Designing a minibinder against HrtA

The target was HrtA, a putative hemin import ATP-binding protein from the Terrabacteria group. The sequence used may represent only one domain of it.

Target sequence: MAVDEGEFVALLGPSGSGKTTLISIIGGLLAATSGTVHVGDVDVSTMSRKELTAFRAERVGFVFQSANLVPFLTARENLLFVSSLVKGISKKQAQKRADDLLGELGLADRAKNLPEQLSGGERQRVAIGRALMNDPDLVLVDEPTAALDTAMGRQVVQLLRREIKSRGKTGIMVTHDLRMVEYTDRVFEILDGHLTHVEQPSALAH

Starting minibinder, 77 residues: ESVMENAVKVFLKLFERPPDNEKYYKQLLHTFVEWSEVFLALQLEDDEETEKDIQLVQKTIKELNEEYERLFGGLHQ

Here is the predicted structure of the unmutated complex.
Amino acid sequence: MAVDEGEFVALLGPSGSGKTTLISIIGGLLAATSGTVHVGDVDVSTMSRKELTAFRAERVGFVFQSANLVPFLTARENLLFVSSLVKGISKKQAQKRADDLLGELGLADRAKNLPEQLSGGERQRVAIGRALMNDPDLVLVDEPTAALDTAMGRQVVQLLRREIKSRGKTGIMVTHDLRMVEYTDRVFEILDGHLTHVEQPSALAH
Amino acid sequence: ESVMENAVKVFLKLFERPPDNEKYYKQLLHTFVEWSEVFLALQLEDDEETEKDIQLVQKTIKELNEEYERLFGGLHQ
């Protein structure tokens, strides 16, 4: 399976297996054994081990099924926190990037709010911003709407699509919700450890 | 310093802030566990560096659970 630069694709799999699937894609190990995803114009098969470790730390963003925000940090602080985990940029650069992302996500007026003051959809939008803080080439998304009602879930997936595609990057979303696949460019099903392309994903959403 | 060693240091500083509330402590620990699972999965090799990172994460989780019991275990009696 190859995912082109600028694509946002869905993987349909059993409920609860999304994180394991996405971790396997990150690892690249299943690519050698089961026909896995090749990310856009990034050719991980030619990378040394050191280069691959740096790629995963610096160029992959991850959106978890629950937002997993640090509950005593504001929305802005949750974004800034991630820039400390991988590779430091100046505090001023990180603050500007976080504020720009919050603005793009419709959360500028929520920047100082704690997660408990945010709706479920707003918390997931913060988590999307968090995943984008290190300017990733690949965004991996694990069932982003599992805890949201359908209308809120659609808004979150549409926003995620927009943020990934406007940057010309790649996104892979694992979901079991067929209603969300209409917002993706291509759909694959996970069947017995193999990925099968779904030719008409819009027909599945009905 | 490995990416995992730095991440552990960053998370431990968050645990030093007073999450005055048992729920916040649990939520932060859950966040650390999920993040560390993703990073450890990136270390798919059985080399010495990967084993050290795994042991660091396991030890850190154990110590955080023990501290949780010290701080909040008596409140449930």

The site spanned helices, a strand and loops of the target. Its nonpolar surface included Ile23, Ile26, Phe62, Phe64, Val70, Pro71, Phe72, Phe81 and Leu85, accompanied by polar Asn68 and the basic residues Lys19, Arg49, Arg56 and Arg130. The starting binder met it mainly with its first two helices. All structures and binding outcomes here are computed predictions, with no experimental measurements behind them.

Each mutant was made from the best design so far and compared with it, and its mutations were carried forward only where stated.

1. T31Q was evaluated for its effect on binding, and the predicted call was strongly unfavorable. Thr31, in the binder's second helix, had hydrogen-bonded to the backbone of target Asn68. The mutant could not be placed confidently, so its contacts were unknown. Glutamine can also form hydrogen bonds, but it is longer and may not have fitted so close to the target's loop.

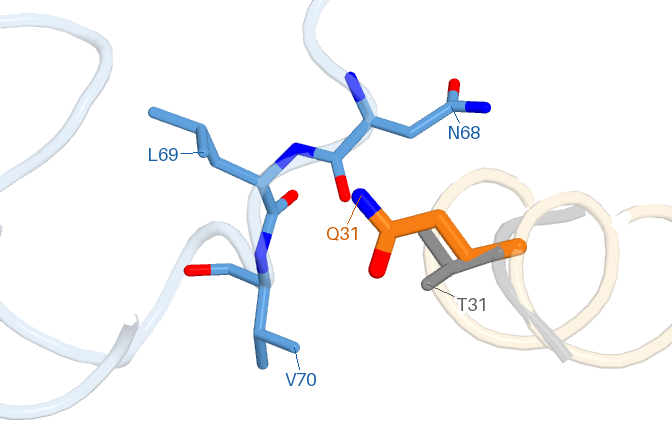
T31Q laid onto the earlier design's pose near target Asn68, Leu69 and Val70, with the old side chain gray, the new one orange and target residues blue. Each close-up shows one of several predicted models, with close polar atoms joined by dashes; only those that persist from model to model count as bonds in the text.

2. The thing to know about L14V with E45Q is that the pair was predicted to weaken the interaction greatly. Binder Leu14, in the first helix, had rested against target Phe72 and Phe81, and Glu45, in a loop, against target Arg49. No reliable complex emerged. Valine shortens a hydrophobic contact and glutamine removes a charge beside an arginine, so either could have contributed.

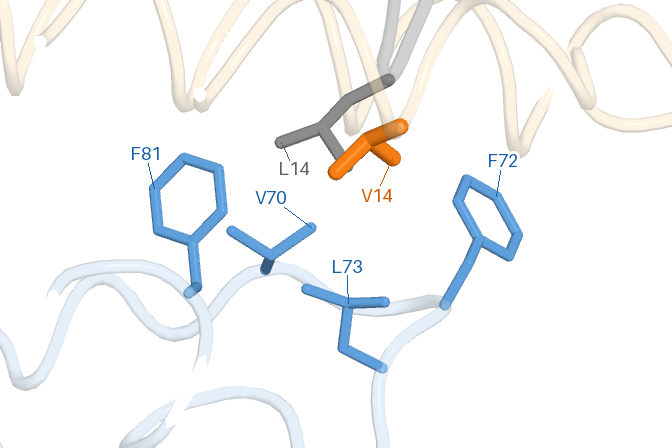
L14V beside target Val70, Phe72, Leu73 and Phe81.

3. Next came Y24F with E34V. Predicted call: reduced binding. In the binder's second helix, Tyr24 had contacted target Pro71 and Phe72 and hydrogen-bonded to Glu116. Binder Glu34 had formed a salt bridge with target Lys19 and a hydrogen bond with Asn68, while touching Phe64. Both replacements removed polar groups, but with an uncertain pose and paired mutations, neither could be singled out.

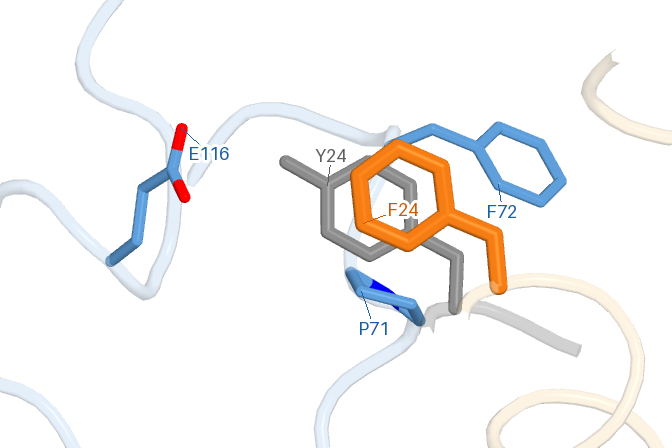
Y24F beside target Pro71, Phe72 and Glu116.

4. E45T was assessed alone, and the prediction was unfavorable. Binder Glu45 had lain against target Arg49, which the shorter, neutral threonine only grazed. Elsewhere, binder Val3 gained contact with target Ala57, and binder Trp35 with target Phe64 and Val82, but binder Tyr24 and Thr31 lost their hydrogen bonds. A long acidic side chain probably suited the arginine better.

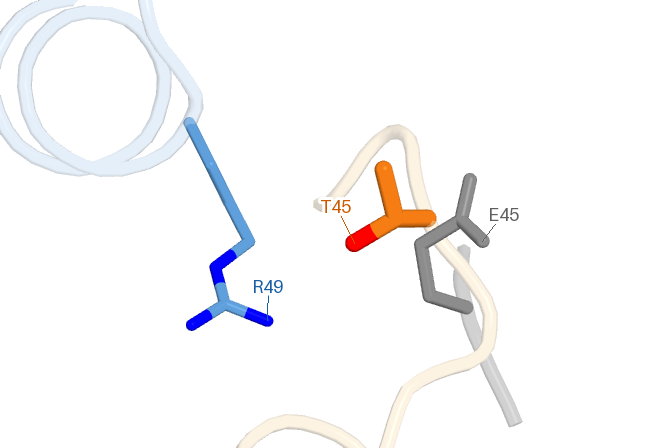
E45T beside target Arg49.

5. L14W with L42D weakened the modelled interaction severely. Binder Leu14 had sat against two target phenylalanines. Leu42, late in the binder's second helix, had packed against target Ile26 and Arg56, with a backbone hydrogen bond to the latter. The mutant had no dependable pose. Tryptophan may have been too bulky, or aspartate too costly to strip of water beside Ile26, or both.

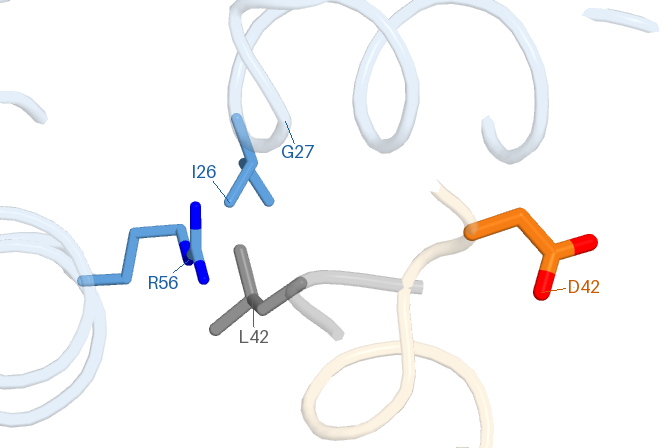
L42D laid onto the earlier design's pose near target Ile26, Gly27 and Arg56.

6. For Q43R with E45M, the predicted call was reduced binding. Binder Gln43, at the end of the second helix, had only brushed target Arg56, and arginine likewise just brushed Thr53 and Arg56. Binder Met45 kept the contact with target Arg49 and added Leu30. Binder Leu42 reached target Val60, while binder Glu34 lost its hydrogen bond to Asn68. Together the mutations made the binder more positive beside target arginines, which may have outweighed the extra packing.

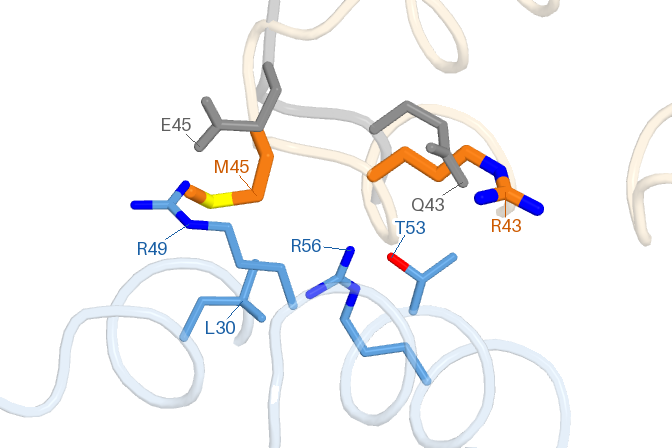
E45M and Q43R beside target Leu30, Arg49, Thr53 and Arg56.

7. L42R was evaluated, and the computed verdict was strongly unfavorable. Binder Leu42 had offered a nonpolar surface to target Ile26 and Arg56, and with arginine there the complex could not be modelled confidently. This single mutation suggested that the spot tolerated a long, charged side chain poorly, particularly one sharing the charge of Arg56.

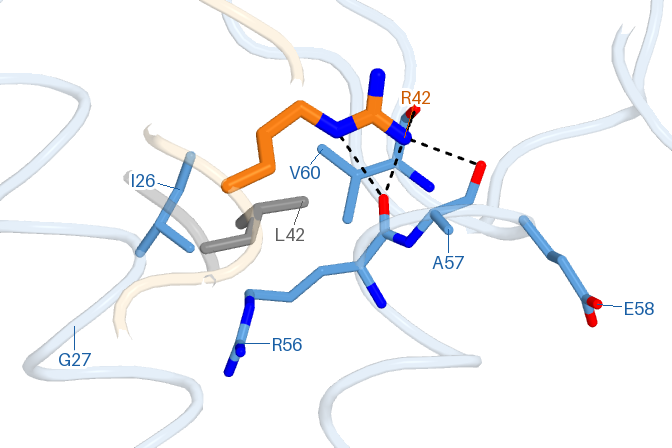
L42R beside target Ile26, Gly27, Arg56, Ala57, Glu58 and Val60.

8. The thing to know about T31V is that it was predicted to strengthen the interaction. Binder Thr31 gave up its hydrogen bond to the backbone of target Asn68, and valine packed against Asn68 and Val70 instead. Valine has nearly the shape of threonine, with a methyl replacing the hydroxyl. Taken with the glutamine result, this suggested that a compact fit mattered more than hydrogen bonding here. T31V was carried forward.

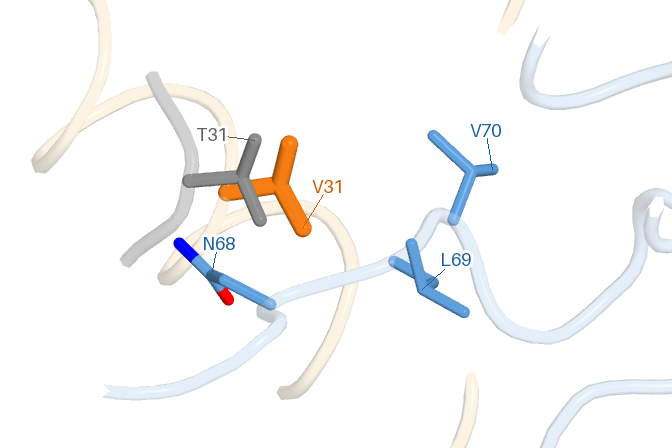
T31V beside target Asn68, Leu69 and Val70.

9. Next came W35Y. Predicted call: enhanced binding. In the best design so far, Trp35 of the binder's second helix had touched target Leu85 and Arg130. Tyrosine kept both contacts, added Phe64 and Phe81, and hydrogen-bonded to Arg130. Binder Leu44 also reached target Leu30, although binder Glu45 lost a salt bridge to Arg49. The smaller ring probably settled better among the hydrophobic residues while presenting a hydroxyl to the arginine. W35Y was kept alongside T31V.

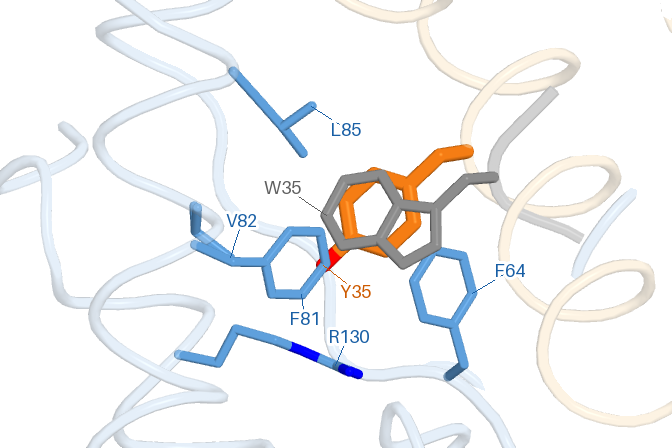
W35Y beside target Phe64, Phe81, Val82, Leu85 and Arg130.

10. F39Y and Q43S were evaluated together, and the predicted call was unfavorable. Phe39, in the binder's second helix, had contacted target Ala57 and Val86, whereas tyrosine kept only Ala57. Binder Gln43 had by then made a backbone hydrogen bond to target Arg49, but serine held no consistent contact. A hydroxyl may have been unwelcome in the nonpolar spot by Val86, though this mutant alone could not separate the two effects.

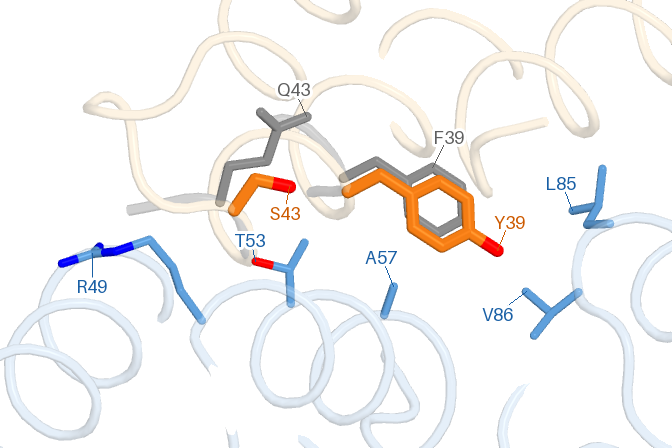
F39Y and Q43S beside target Arg49, Thr53, Ala57, Leu85 and Val86.

11. L28F was predicted to weaken the interaction greatly. Leu28, in the binder's second helix, had packed against target Val70 and Phe72, and phenylalanine touched the same pair. However, binder Leu14 lost contact with target Phe72, and binder Glu45 with target Arg49. The larger ring may have crowded its neighbors, although the contacts did not fully explain so large a drop.

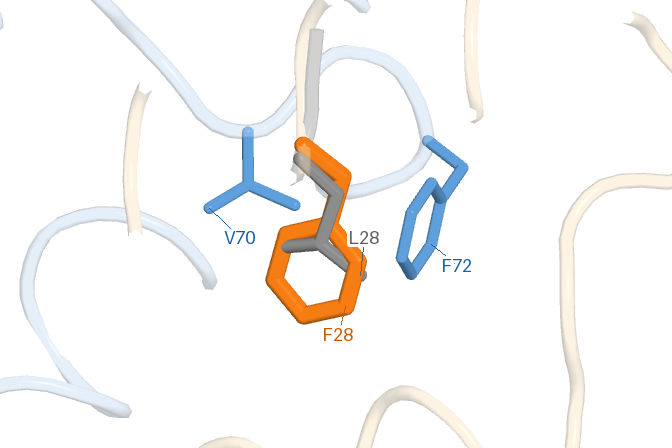
L28F beside target Val70 and Phe72.

12. For Y35V with L42Y, the predicted call was sharply reduced binding. Binder Tyr35 had engaged target Phe64, Phe81, Leu85 and Arg130, while binder Leu42 had lain against target Arg56 and Ala57. No trustworthy pose was found. Valine lacks tyrosine's reach and hydroxyl, and tyrosine at position 42 needs more room than leucine, so both were plausible causes.

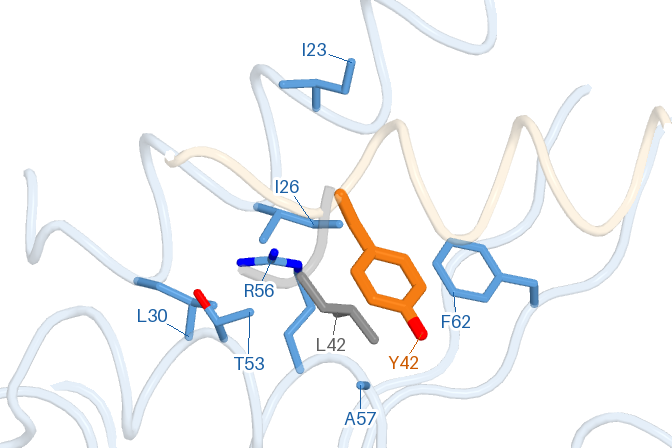
L42Y beside target Ile23, Ile26, Leu30, Thr53, Arg56, Ala57 and Phe62.

13. H30K was assessed, and the prediction was unfavorable. His30, in the binder's second helix, had only skimmed target Ser66 and Asn68, and lysine skimmed Asn68 alone. So small a change in contacts did not account for the outcome.

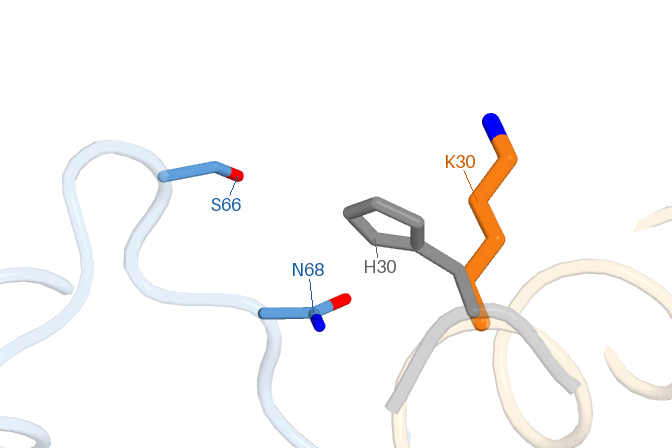
H30K beside target Ser66 and Asn68.

14. The thing to know about Q43S alone is that it left the predicted interaction about the same. The backbone hydrogen bond from binder Gln43 to target Arg49 gave way to a faint contact with Thr53, and binder Leu44 lost touch with target Leu30. The glutamine side chain thus seemed dispensable, which pointed to F39Y as the likelier liability in mutant 10. The best design so far stayed unchanged.

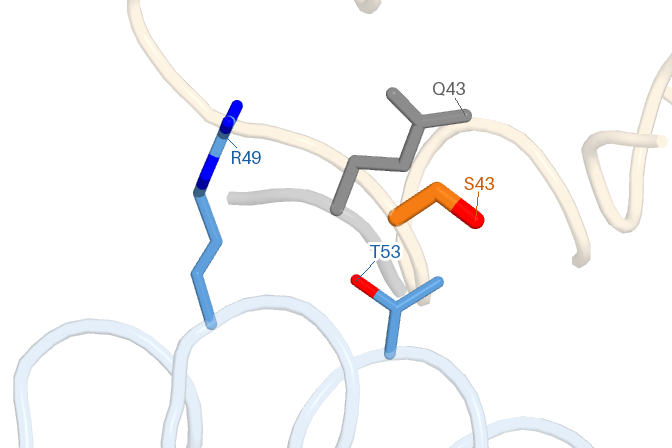
Q43S beside target Arg49 and Thr53.

15. Next came Q43G. Predicted call: reduced binding. Binder position 43 again lost its backbone hydrogen bond to target Arg49, with glycine only grazing Arg56, and binder Phe11 lost contact with target Leu85. Since serine had shed the same bond without penalty, a likelier explanation was that flexible glycine loosened the end of the helix.

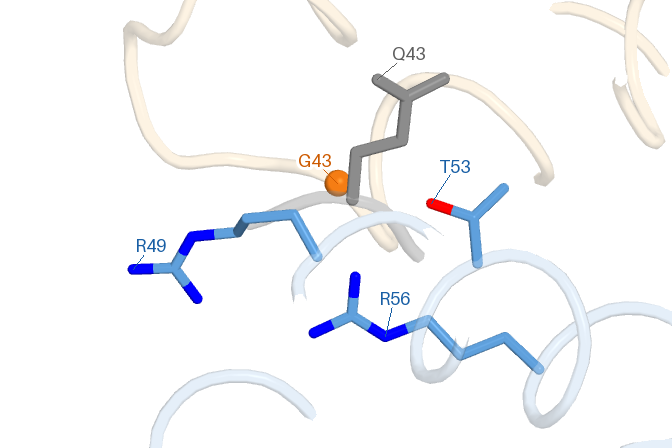
Q43G beside target Arg49, Thr53 and Arg56.

16. R17S with F39M was evaluated, and the computed call was unfavorable. Arg17, in a binder loop, had earlier leaned on target Phe72, but serine made no lasting contact. Binder Met39 kept target Ala57 and lost Val86, as tyrosine had. Binder Tyr35 also let go of target Arg130, and binder Tyr24 lost its hydrogen bond to Glu116. These scattered losses could not be assigned to either mutation.

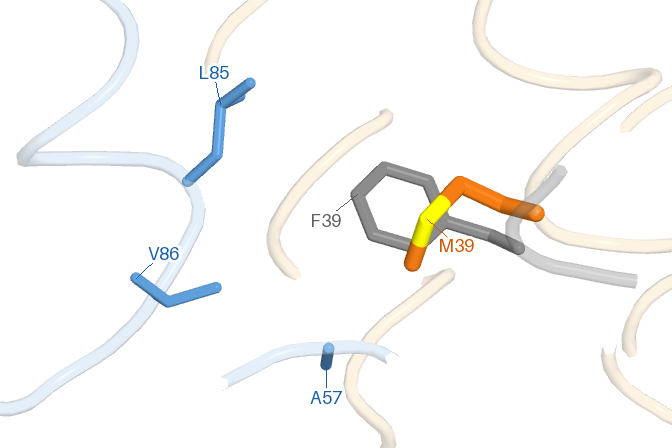
F39M beside target Ala57, Leu85 and Val86.

17. Y35R weakened the modelled interaction severely. Binder Tyr35 had packed among target Phe64, Phe81 and Leu85 and hydrogen-bonded to Arg130, and the mutant's pose was unreliable. Arginine would have put a positive charge into a largely hydrophobic pocket beside another arginine, which probably explained the loss.

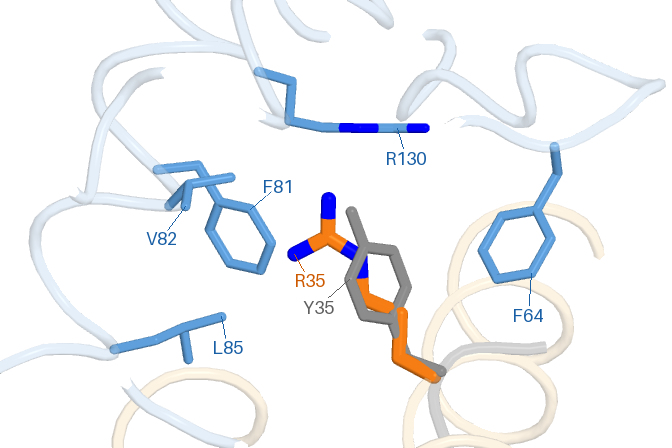
Y35R beside target Phe64, Phe81, Val82, Leu85 and Arg130.

18. For Y24D with V33K, the predicted call was enhanced binding. Binder Asp24 kept contact with target Pro71 but gave up the tyrosine's contact with Phe72 and hydrogen bond to Glu116. Position 33, in the same helix, had no consistent target contact as valine or lysine. Elsewhere, binder Gln27 gained a hydrogen bond to the backbone of target Leu69, binder His30 gained one to Asn68, and binder Glu37 packed against Lys19. The helix may have seated itself better, but neither mutation could be credited alone. Both were carried forward.

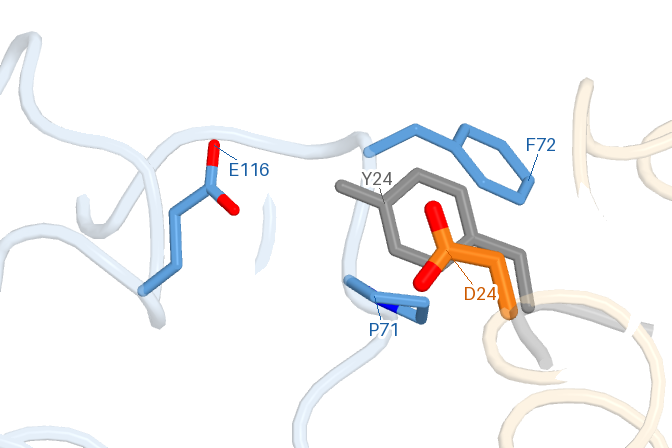
Y24D beside target Pro71, Phe72 and Glu116.

The best design overall combined Y24D, T31V, V33K and W35Y. It had a confidently modelled interface and was predicted to bind far better than the starting design.

Final sequence: ESVMENAVKVFLKLFERPPDNEKDYKQLLHVFKEYSEVFLALQLEDDEETEKDIQLVQKTIKELNEEYERLFGGLHQ

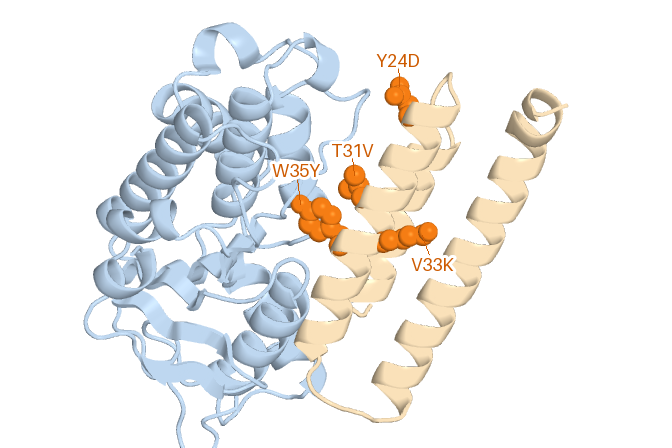
The whole final complex, with the target pale blue, the binder pale orange and side chains that differ from the start shown as orange spheres.

For this target, the predictions favored a well-fitted hydrophobic face along the binder's second helix. They preferred compact valine at position 31 against target Asn68, and tyrosine at 35, with its ring against Phe64 and Leu85 and its hydroxyl toward Arg130. Leucine was favored at 28 against target Val70 and Phe72, and at 42 against Ile26, Arg56 and Ala57. Phenylalanine at 39 reached target Val86, which the alternatives tried did not. Binder Val10, Phe11 and Leu14 covered target Phe81, and binder Val38 covered Phe62 and Phe64, though none of these was mutated alone.

Around that face, the models placed binder Glu34 and Glu37 at target Lys19, binder Glu45 and Asp47 at target Arg49, and binder Gln27 and His30 in hydrogen bonds with the target's loop. Position 24 did not need an aromatic ring, at least alongside Lys33, and position 43 tolerated serine. The predictions argued against phenylalanine at 28, lysine at 30, glutamine at 31, glycine at 43 and threonine at 45, and strongly against arginine at 35 or 42, where the target already presented arginines of its own.